Mutations in a nanobody designed against 2-hydroxychromene-2-carboxylate isomerase

The target was 2-hydroxychromene-2-carboxylate isomerase from Hyphomicrobiales.

Target sequence: MPDPIRFYFDFASPYAYFAARQVDEIGAEFGRAVEWRPILMWAVLKAHGIAAPMDVPVKRAYMLNDMERSAAFFGMPYRRPVKLPLSSHLAGRLFYAVREQDPDKASALARRLLPAFFAEQWDISDAATLTELAAEVGIAPEMTAEALQGPVGRAGLEAAVADAVTAGVVGSPYFLVDGEGLFGADRLPQLRWFLGGGRT

Starting nanobody, numbered sequentially along the chain: QVQLQESGGGLVQAGGSLRLSCAASGSLSGIEYLGWYRQAPGKQRELVAVIQDDGANYADSVKGRFTISRDNAKNTVYLQMDSLRPEDTAVYYCNAEDLYSDENNYWGQGTQVTVSS

Computed backbone of the complex, before any changes:
């Protein structure tokens, strides 16, 4: 059984939203499962001693325009969020708490949250908003409340951040497969090439 | 610890204006966003406007009509609401959010805004 493609991403990253469909398509093309791993990019960058690009004014200005152009390039609906970046820790906790009980619902949740935030302007840092979106994919409000307040989601997200640091994740999205790491939505053609027999 | 207190709500005729204030007590150190949310009866709370060090952003429904601002000397954030419509009727909440900790997400108790025809 070949190992999955690990898809590290922050829910606050529009580039993860742009890449998500294609990484799933690449996984299907090569018979590789895609393991979605939400992380807190600020925490990973801090552990590496790297300044967050959105905190640097000239980089932020470039990135805000680049996100609009990238949405058009990928052919994806995009409305600039009112808060960008936003706190993604509640979304991450919810994902990992749900994954412990029902991996399919966690997968559906993650695939709902990205367009909710980037195409529909939902505030996914808000617990009430997360409760409503989780209900759309069959997660009961009581389960969401426990996931957001309890220890399982906190521990899962902390472990995912620690794993991402150890794996050398340097940005979102990041794809790790067969020991090879690729950073960025613009690396999807190289991911396909690598899985198709390209090797360094 | 941050405490937030809203004021300035009330009853106003459609087309009128109100200015909401949110006074913060305590340190805003680590707070990335100061913002206003609103909740109409039977609806989910929605983000209206947010201000951070490098600017302000607005929900599409209020853009061009509402202006968020801050006075750092008074530790206060404001929402100037012009051209008010009946659909702006809601309880308005002040919020302070830290991107790096869920323990530094603070809410006021809310102020009612009612816009009559």
């Amino acid at each position: 059984m070949p190992d999955p493609i690990r898809f590290y991403f922050d829910f606050a990253s529009p580039y993860a939203y742009f890449a998500a469909r294609q990484v799933d398509e690449i996984g299907a093309e090569f018979g590789r499962a895609v393991e979605w791993r939400p992380i807190l990019m600020w925490a990973v960058l801090k552990a590496h001693g790297i300044a967050a690009p959105m905190d640097v004014p000239v980089k932020r200005a470039y990135m805000l325009n680049d996100m609009e152009r990238s949405a058009a390039f990928f052919g994806m609906p995009y409305r600039r969020p009112v808060k960008l970046p936003l706190s993604s820790h509640l979304a991450g906790r919810l994902f990992y708490a749900v994954r412990e009980q029902d991996p399919d619902k966690a997968s559906a949740l993650a695939r709902r949250l990205l367009p909710a935030f980037f195409a529909e302007q939902w505030d996914i840092s808000d617990a009430a908003t997360l409760t409503e979106l989780a209900a759309e994919v069959g997660i009961a409000p009581e389960m969401t409340a426990e996931a957001l307040q309890g220890p399982v989601g906190r521990a899962g997200l902390e472990a995912a951040v620690a794993d991402a640091v150890t794996a050398g994740v340097v940005g979102s999205p990041y794809f790790l497969v067969d020991g090879e790491g690729l950073f960025g939505a613009d690396r999807l053609p190289q991911l396909r090439w690598f899985l198709g027999g390209g090797r360094t | 610890q941050v405490q937030l207190q809203e004021s300035g709500g009330g009853l106003v005729q459609a087309g009128g204006s109100l200015r909401l204030s949110c006074a913060a007590s305590g340190s805003l150190s680590g707070i990335e966003y100061l913002g206003w949310y609103r909740q109409a009866p039977g609806k989910q709370r929605e983000l209206v406007a947010v201000i951070q060090d490098d600017g302000a952003n607005y929900a599409d429904s209020v853009k061009g009509r509402f202006t968020i601002s801050r006075d750092n000397a008074k530790n206060t954030v404001y929402l100037q609401m012009d051209s008010l419509r009946p659909e702006d009727t809601a309880v308005y909440y002040c919020n302070a959010e830290d991107l790096y900790s869920d323990e530094n997400n603070y809410w006021g108790q809310g102020t009612q805004v009612t816009v009559s025809s």

All structures and changes in binding described here were predicted by computation, not observed.

With valine in place of the binder's Asn57, in CDR2, the predicted outcome was a large loss of affinity. Both side chains rested on target Val82, although the binder's Gln52 lost its hydrogen bond to target Arg60. These contacts did not readily explain so large a loss.

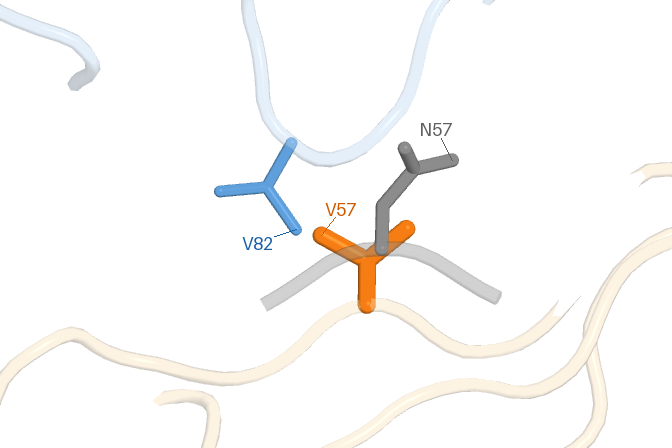
Valine in place of Asn57 near target Val82, with the old side chain gray, the new one orange and the target blue. Here and below, any dashes link polar atoms that lie close in one sampled model; only those that persist from model to model count as bonds in the text.

Relative to the current lead, still the starting design, phenylalanine in place of Tyr100 in CDR3 weakened the predicted interaction. The ring still lay against target Trp42 but lacked the hydroxyl to hydrogen-bond with target Asp55, suggesting that this bond mattered.

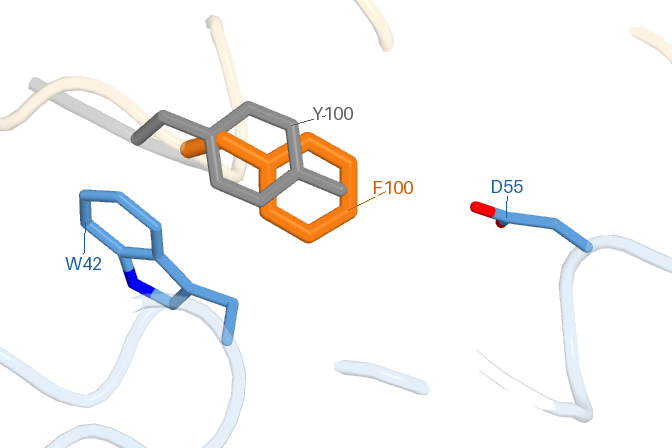
Phenylalanine in place of Tyr100, with target Trp42 and Asp55.

The variant with leucine in place of Tyr33 and tyrosine in place of Asn57 was expected to bind far less tightly. Tyr33, in CDR1, had packed against target Lys83 and Pro85 and hydrogen-bonded to the backbone of Leu84 and Pro85. Leucine's side chain cannot form such bonds, but without a reliable pose neither mutation could be singled out.

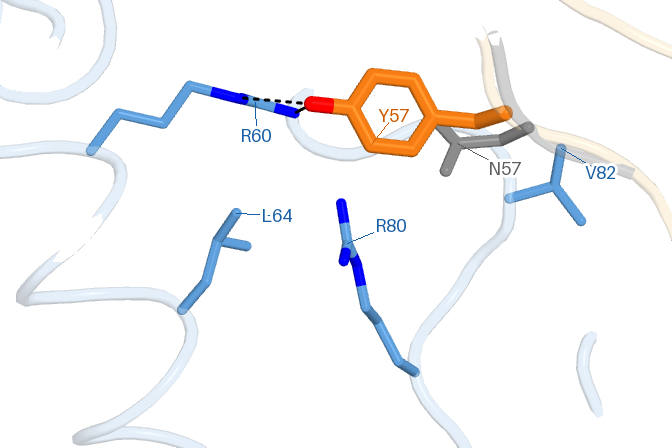
Tyrosine in place of Asn57, with target Arg60, Leu64, Arg80 and Val82.

For tryptophan in place of Asn57 with histidine in place of Glu97, the prediction was a loss of affinity. Tryptophan reached target Arg80 as well as Val82. In CDR3, histidine gave up glutamate's salt bridge to target Lys83 and hydrogen bond to Ser87. The binder's Tyr33 also left Pro85, and its Gln52 left Arg60. These losses may have outweighed the added packing.

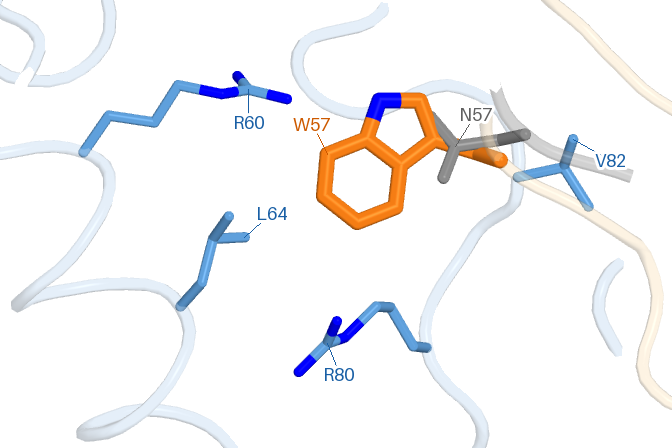
Tryptophan in place of Asn57, with target Arg60, Leu64, Arg80 and Val82.

Glycine in place of Val50, aspartate in place of Gln52 and phenylalanine in place of Tyr100 together made the modelled interaction much weaker. No dependable pose emerged. Glycine removed a CDR2 side chain that had covered target Val82 and Lys83, possibly compounding the cost already seen with phenylalanine.

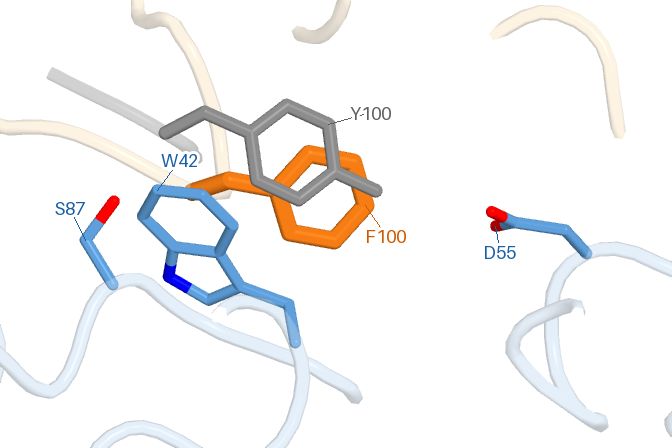
Phenylalanine in place of Tyr100, overlaid on the earlier pose with target Trp42, Asp55 and Ser87.

A variant with asparagine in place of Asp98, isoleucine in place of Tyr100 and histidine in place of Ser101 was expected to bind less tightly. Binder positions 98 and 101 only grazed the target before and after. Isoleucine kept contact with target Trp42 but, like phenylalanine, could not bond to Asp55, a plausible cause. The binder's Gln52 again lost target Arg60.

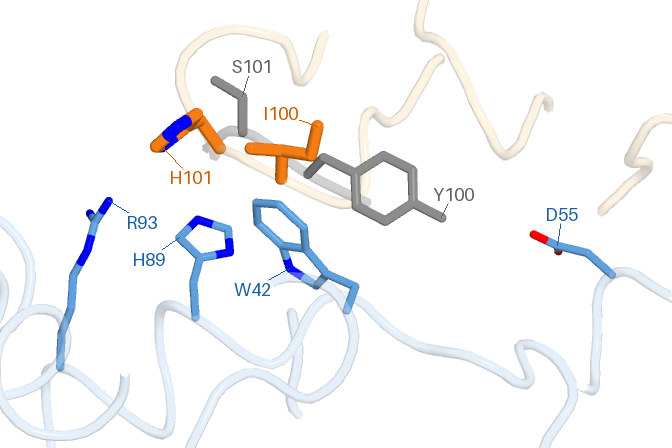
Isoleucine in place of Tyr100 and histidine in place of Ser101, with target Trp42, Asp55, His89 and Arg93.

For serine in place of Asp54 with aspartate in place of Asn104, the predicted outcome was a gain of affinity. Neither original residue had a stable contact. Serine, in CDR2, merely brushed target Arg60, and aspartate, in CDR3, made no lasting contact, leaving the gain unexplained. This variant became the current lead.

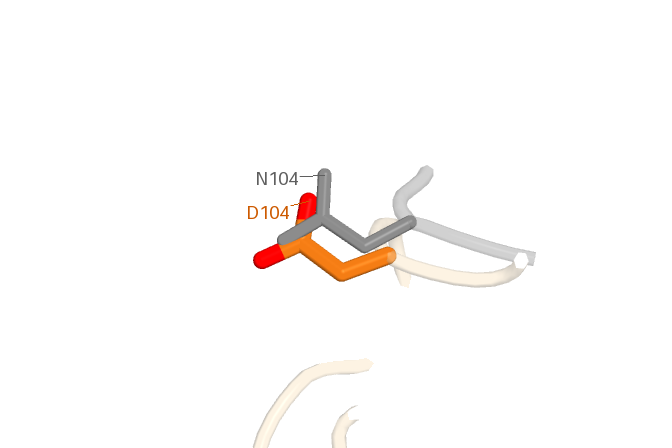
Aspartate in place of Asn104, with no target residue near enough to draw.

Relative to that lead, phenylalanine in place of Tyr33 with tyrosine in place of Glu97 greatly weakened the predicted interaction. The binder could not be placed with confidence. The mutations removed both the hydroxyl that had bonded to the backbone of target Pro85 and the charge paired with Lys83, and either could have mattered.

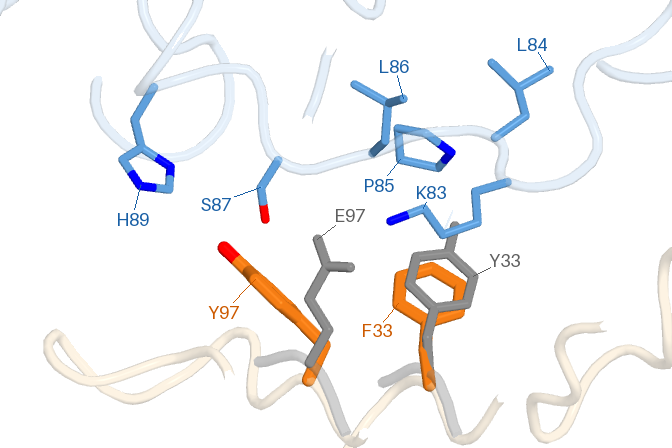
Tyrosine in place of Glu97 and phenylalanine in place of Tyr33, overlaid on the earlier pose along target Lys83 to Ser87.

The variant with glutamine in place of Ser54, methionine in place of Glu97 and aspartate in place of Tyr100 was expected to bind far less tightly. Its pose was also uncertain. Methionine cannot form a salt bridge with target Lys83, and aspartate might be repelled where tyrosine had bonded to target Asp55.

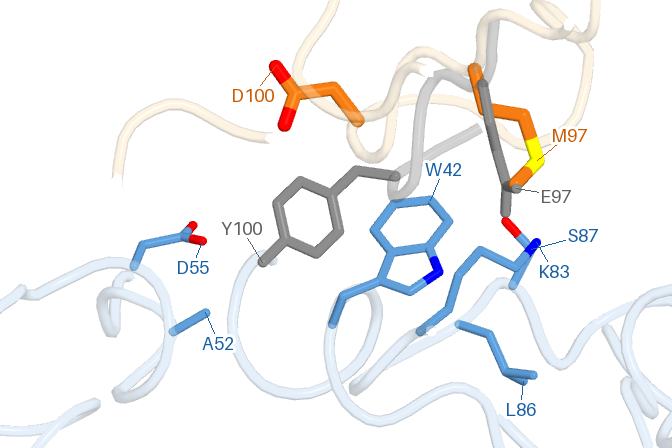
Aspartate in place of Tyr100 and methionine in place of Glu97, overlaid on the earlier pose with target Trp42, Asp55, Lys83 and Ser87.

For threonine in place of Ser101, the prediction was essentially no change in affinity. Both residues only skimmed target Trp42 and His89, so the extra methyl group apparently mattered little. The mutation was not retained.

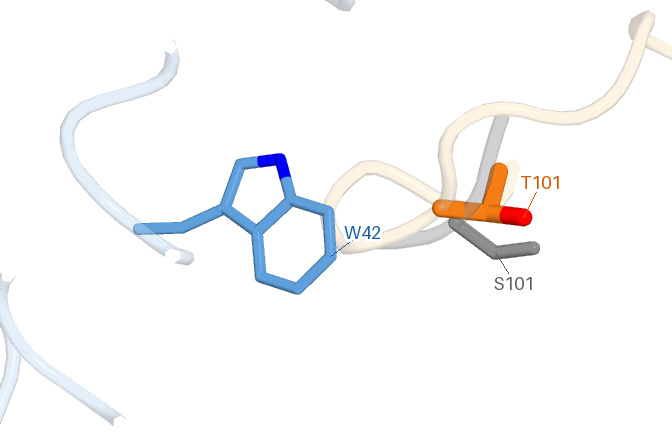
Threonine in place of Ser101, with target Trp42.

Tyrosine in place of Asp102, in CDR3, made the modelled interaction stronger. Aspartate had touched target His89 and formed a salt bridge with Arg154. Tyrosine instead packed against Leu40, Trp42, Leu157 and Glu158, while its backbone hydrogen-bonded to His89 and Arg93. Covering this largely hydrophobic patch probably outweighed losing the salt bridge and a bond from the binder's Glu97 to target Ser87. This variant became the current lead.

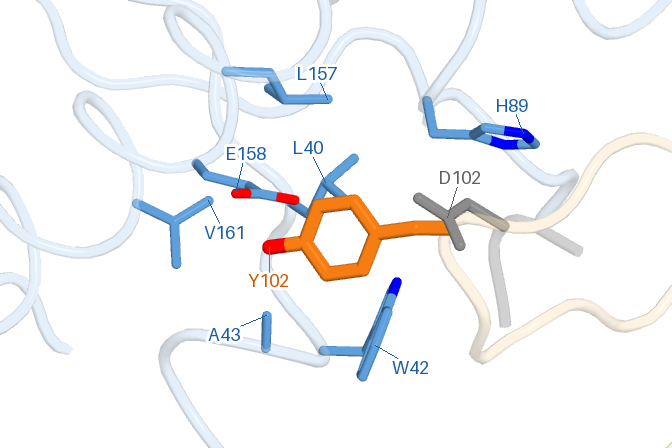
Tyrosine in place of Asp102, with target Leu40, Trp42, His89, Leu157 and Glu158.

The variant with isoleucine in place of Leu99 and aspartate in place of Tyr102 was expected to bind less tightly. Isoleucine kept target Pro85 and Leu86 but lost Ser87. Aspartate preserved the backbone bonds, yet vacated the hydrophobic patch and set a negative charge near target Glu158, consistent with the preference for tyrosine.

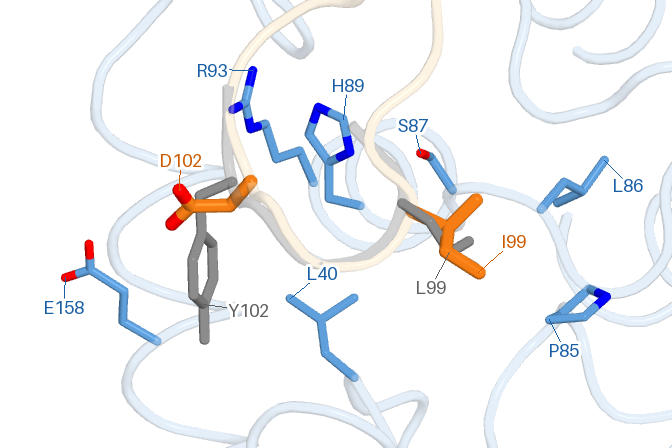
Aspartate in place of Tyr102 and isoleucine in place of Leu99, with target Leu40, Pro85, Leu86, Arg93 and Glu158.

For tryptophan in place of Val50 with aspartate in place of Glu97, the predicted outcome was a large loss of affinity. Aspartate still paired with target Lys83, whereas tryptophan touched Val82 but no longer Lys83. Binder residues Gln44, Asn57 and Asp60 lost contacts with target Glu132, Val82 and Arg79, respectively. The bulky ring or the shorter acid may have unsettled the wider fit.

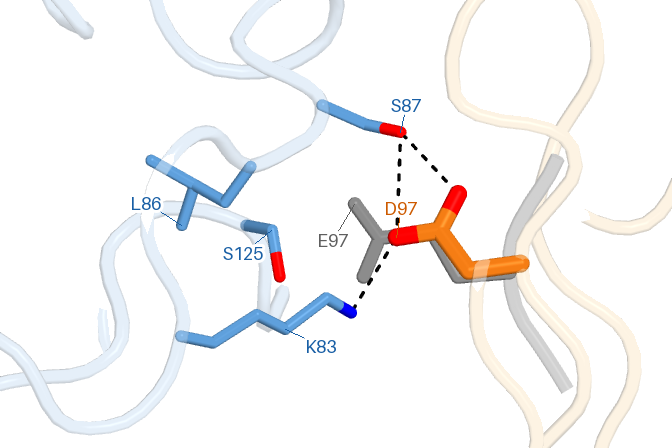
Aspartate in place of Glu97, with target Lys83, Leu86, Ser87 and Ser125.

Threonine in place of Val50, threonine in place of Tyr102 and glycine in place of Asp104 together made the predicted interaction much weaker. Thr50 had no stable contact, Thr102 missed target Trp42 and Leu157, and glycine gave up a salt bridge that Asp104 now made with target Arg93. The binder shifted, gaining some packing but losing the hydrogen bonds from its framework Tyr37 to target Lys83 and Asp123.

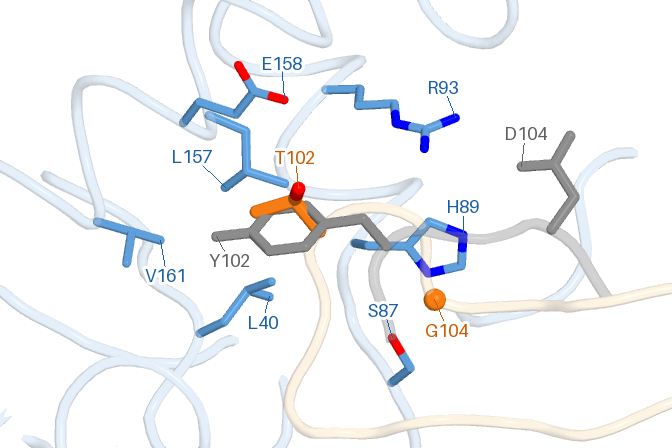
Threonine in place of Tyr102 and glycine in place of Asp104, with target Leu40, His89, Arg93, Leu157 and Glu158.

The variant with isoleucine in place of Leu28, tyrosine in place of Asp98 and glycine in place of Asn105 was expected to bind more tightly. None of these CDR1 and CDR3 positions more than grazed the target, before or after. The binder's Tyr100 gained packing against target Ala52, while its Glu97, Leu99 and Tyr102 lost contacts with Ser87, Leu86 and His89, respectively. The contacts did not explain the gain, though an effect on loop shape was possible. This variant became the current lead.

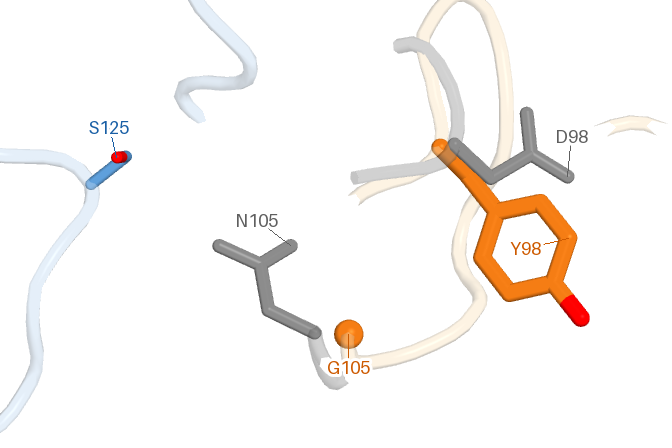
Tyrosine in place of Asp98 and glycine in place of Asn105, with target Ser125.

For histidine in place of Tyr100, the prediction was about the same affinity. Histidine lost target Ala52 but kept both the packing on Trp42 and the hydrogen bond to Asp55, and the binder's Leu99 regained Leu86. A ring able to donate a hydrogen bond thus seemed sufficient. The current lead kept tyrosine.

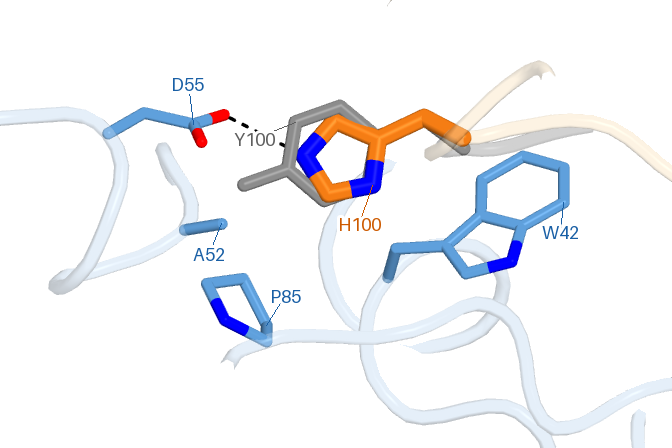
Histidine in place of Tyr100, with target Trp42, Ala52, Asp55 and Pro85.

Tyrosine in place of Leu99 with threonine in place of Ser101 greatly weakened the modelled interaction. Tyrosine still met target Pro85, and threonine's backbone bonded to Ser87. Despite gains elsewhere, the binder's Tyr100, Asp104 and Trp107 lost contacts with target Ala52, His89 and Asp126, respectively. Since threonine alone had been neutral in an earlier lead, the larger residue at 99 was the likelier cause.

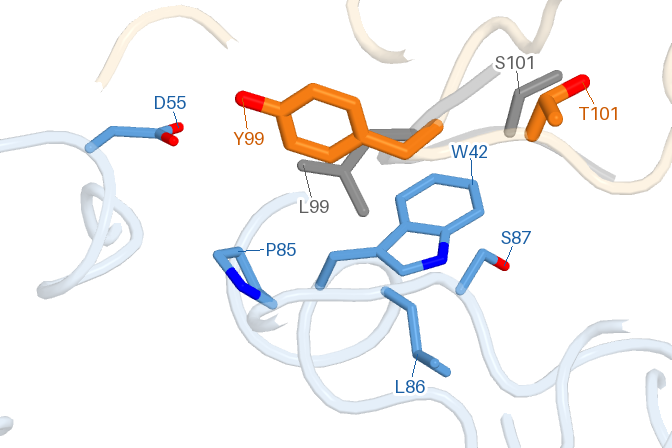
Tyrosine in place of Leu99 and threonine in place of Ser101, with target Trp42, Pro85, Leu86 and Ser87.

The variant with tyrosine in place of Asp104 was expected to bind far less tightly. Aspartate had formed salt bridges with target Arg93 and Arg154 and a hydrogen bond with His89. Tyrosine exchanged these for packing on Leu90 and a bond to the backbone of Leu148. Even with extra packing elsewhere, this was apparently poor compensation for losing the charge.

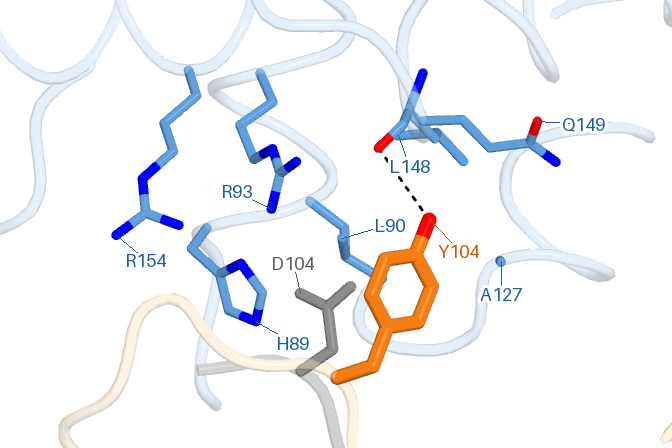
Tyrosine in place of Asp104, with target His89, Leu90, Arg93, Leu148 and Arg154.

The best design overall carried Ile28, Ser54, Tyr98, Tyr102, Asp104 and Gly105. It had a confidently modelled interface and was predicted to bind far more tightly than the starting nanobody.

Final sequence: QVQLQESGGGLVQAGGSLRLSCAASGSISGIEYLGWYRQAPGKQRELVAVIQDSGANYADSVKGRFTISRDNAKNTVYLQMDSLRPEDTAVYYCNAEYLYSYEDGYWGQGTQVTVSS

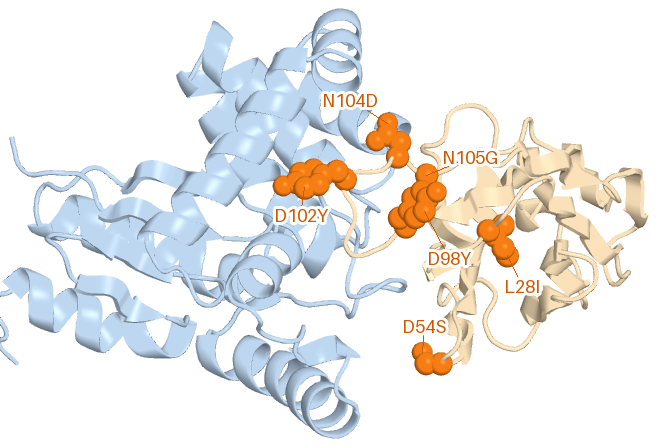
The final complex, with the target pale blue, the binder pale orange and the mutated side chains as orange spheres.

Against this target, the predictions favored three CDR3 features most clearly: a hydrogen-bonding ring at 100 for target Trp42 and Asp55, tyrosine at 102 for the patch around Leu40 and Leu157, and aspartate at 104 between Arg93 and Arg154. They also favored keeping the binder's Asn57 and, on evidence from combined mutations only, Tyr33, Val50, Glu97 and Leu99, which lay along the target loop from Val82 to Ser87. Framework residues Tyr37, Gln44 and Arg45 supplied polar contacts to target Asp123, Glu132 and Asp126, respectively, but were never varied. The predictions disfavored a purely nonpolar residue at 100, small side chains at 102, replacing the acid at 104 and, less certainly, bulky rings at 50, 97 or 99.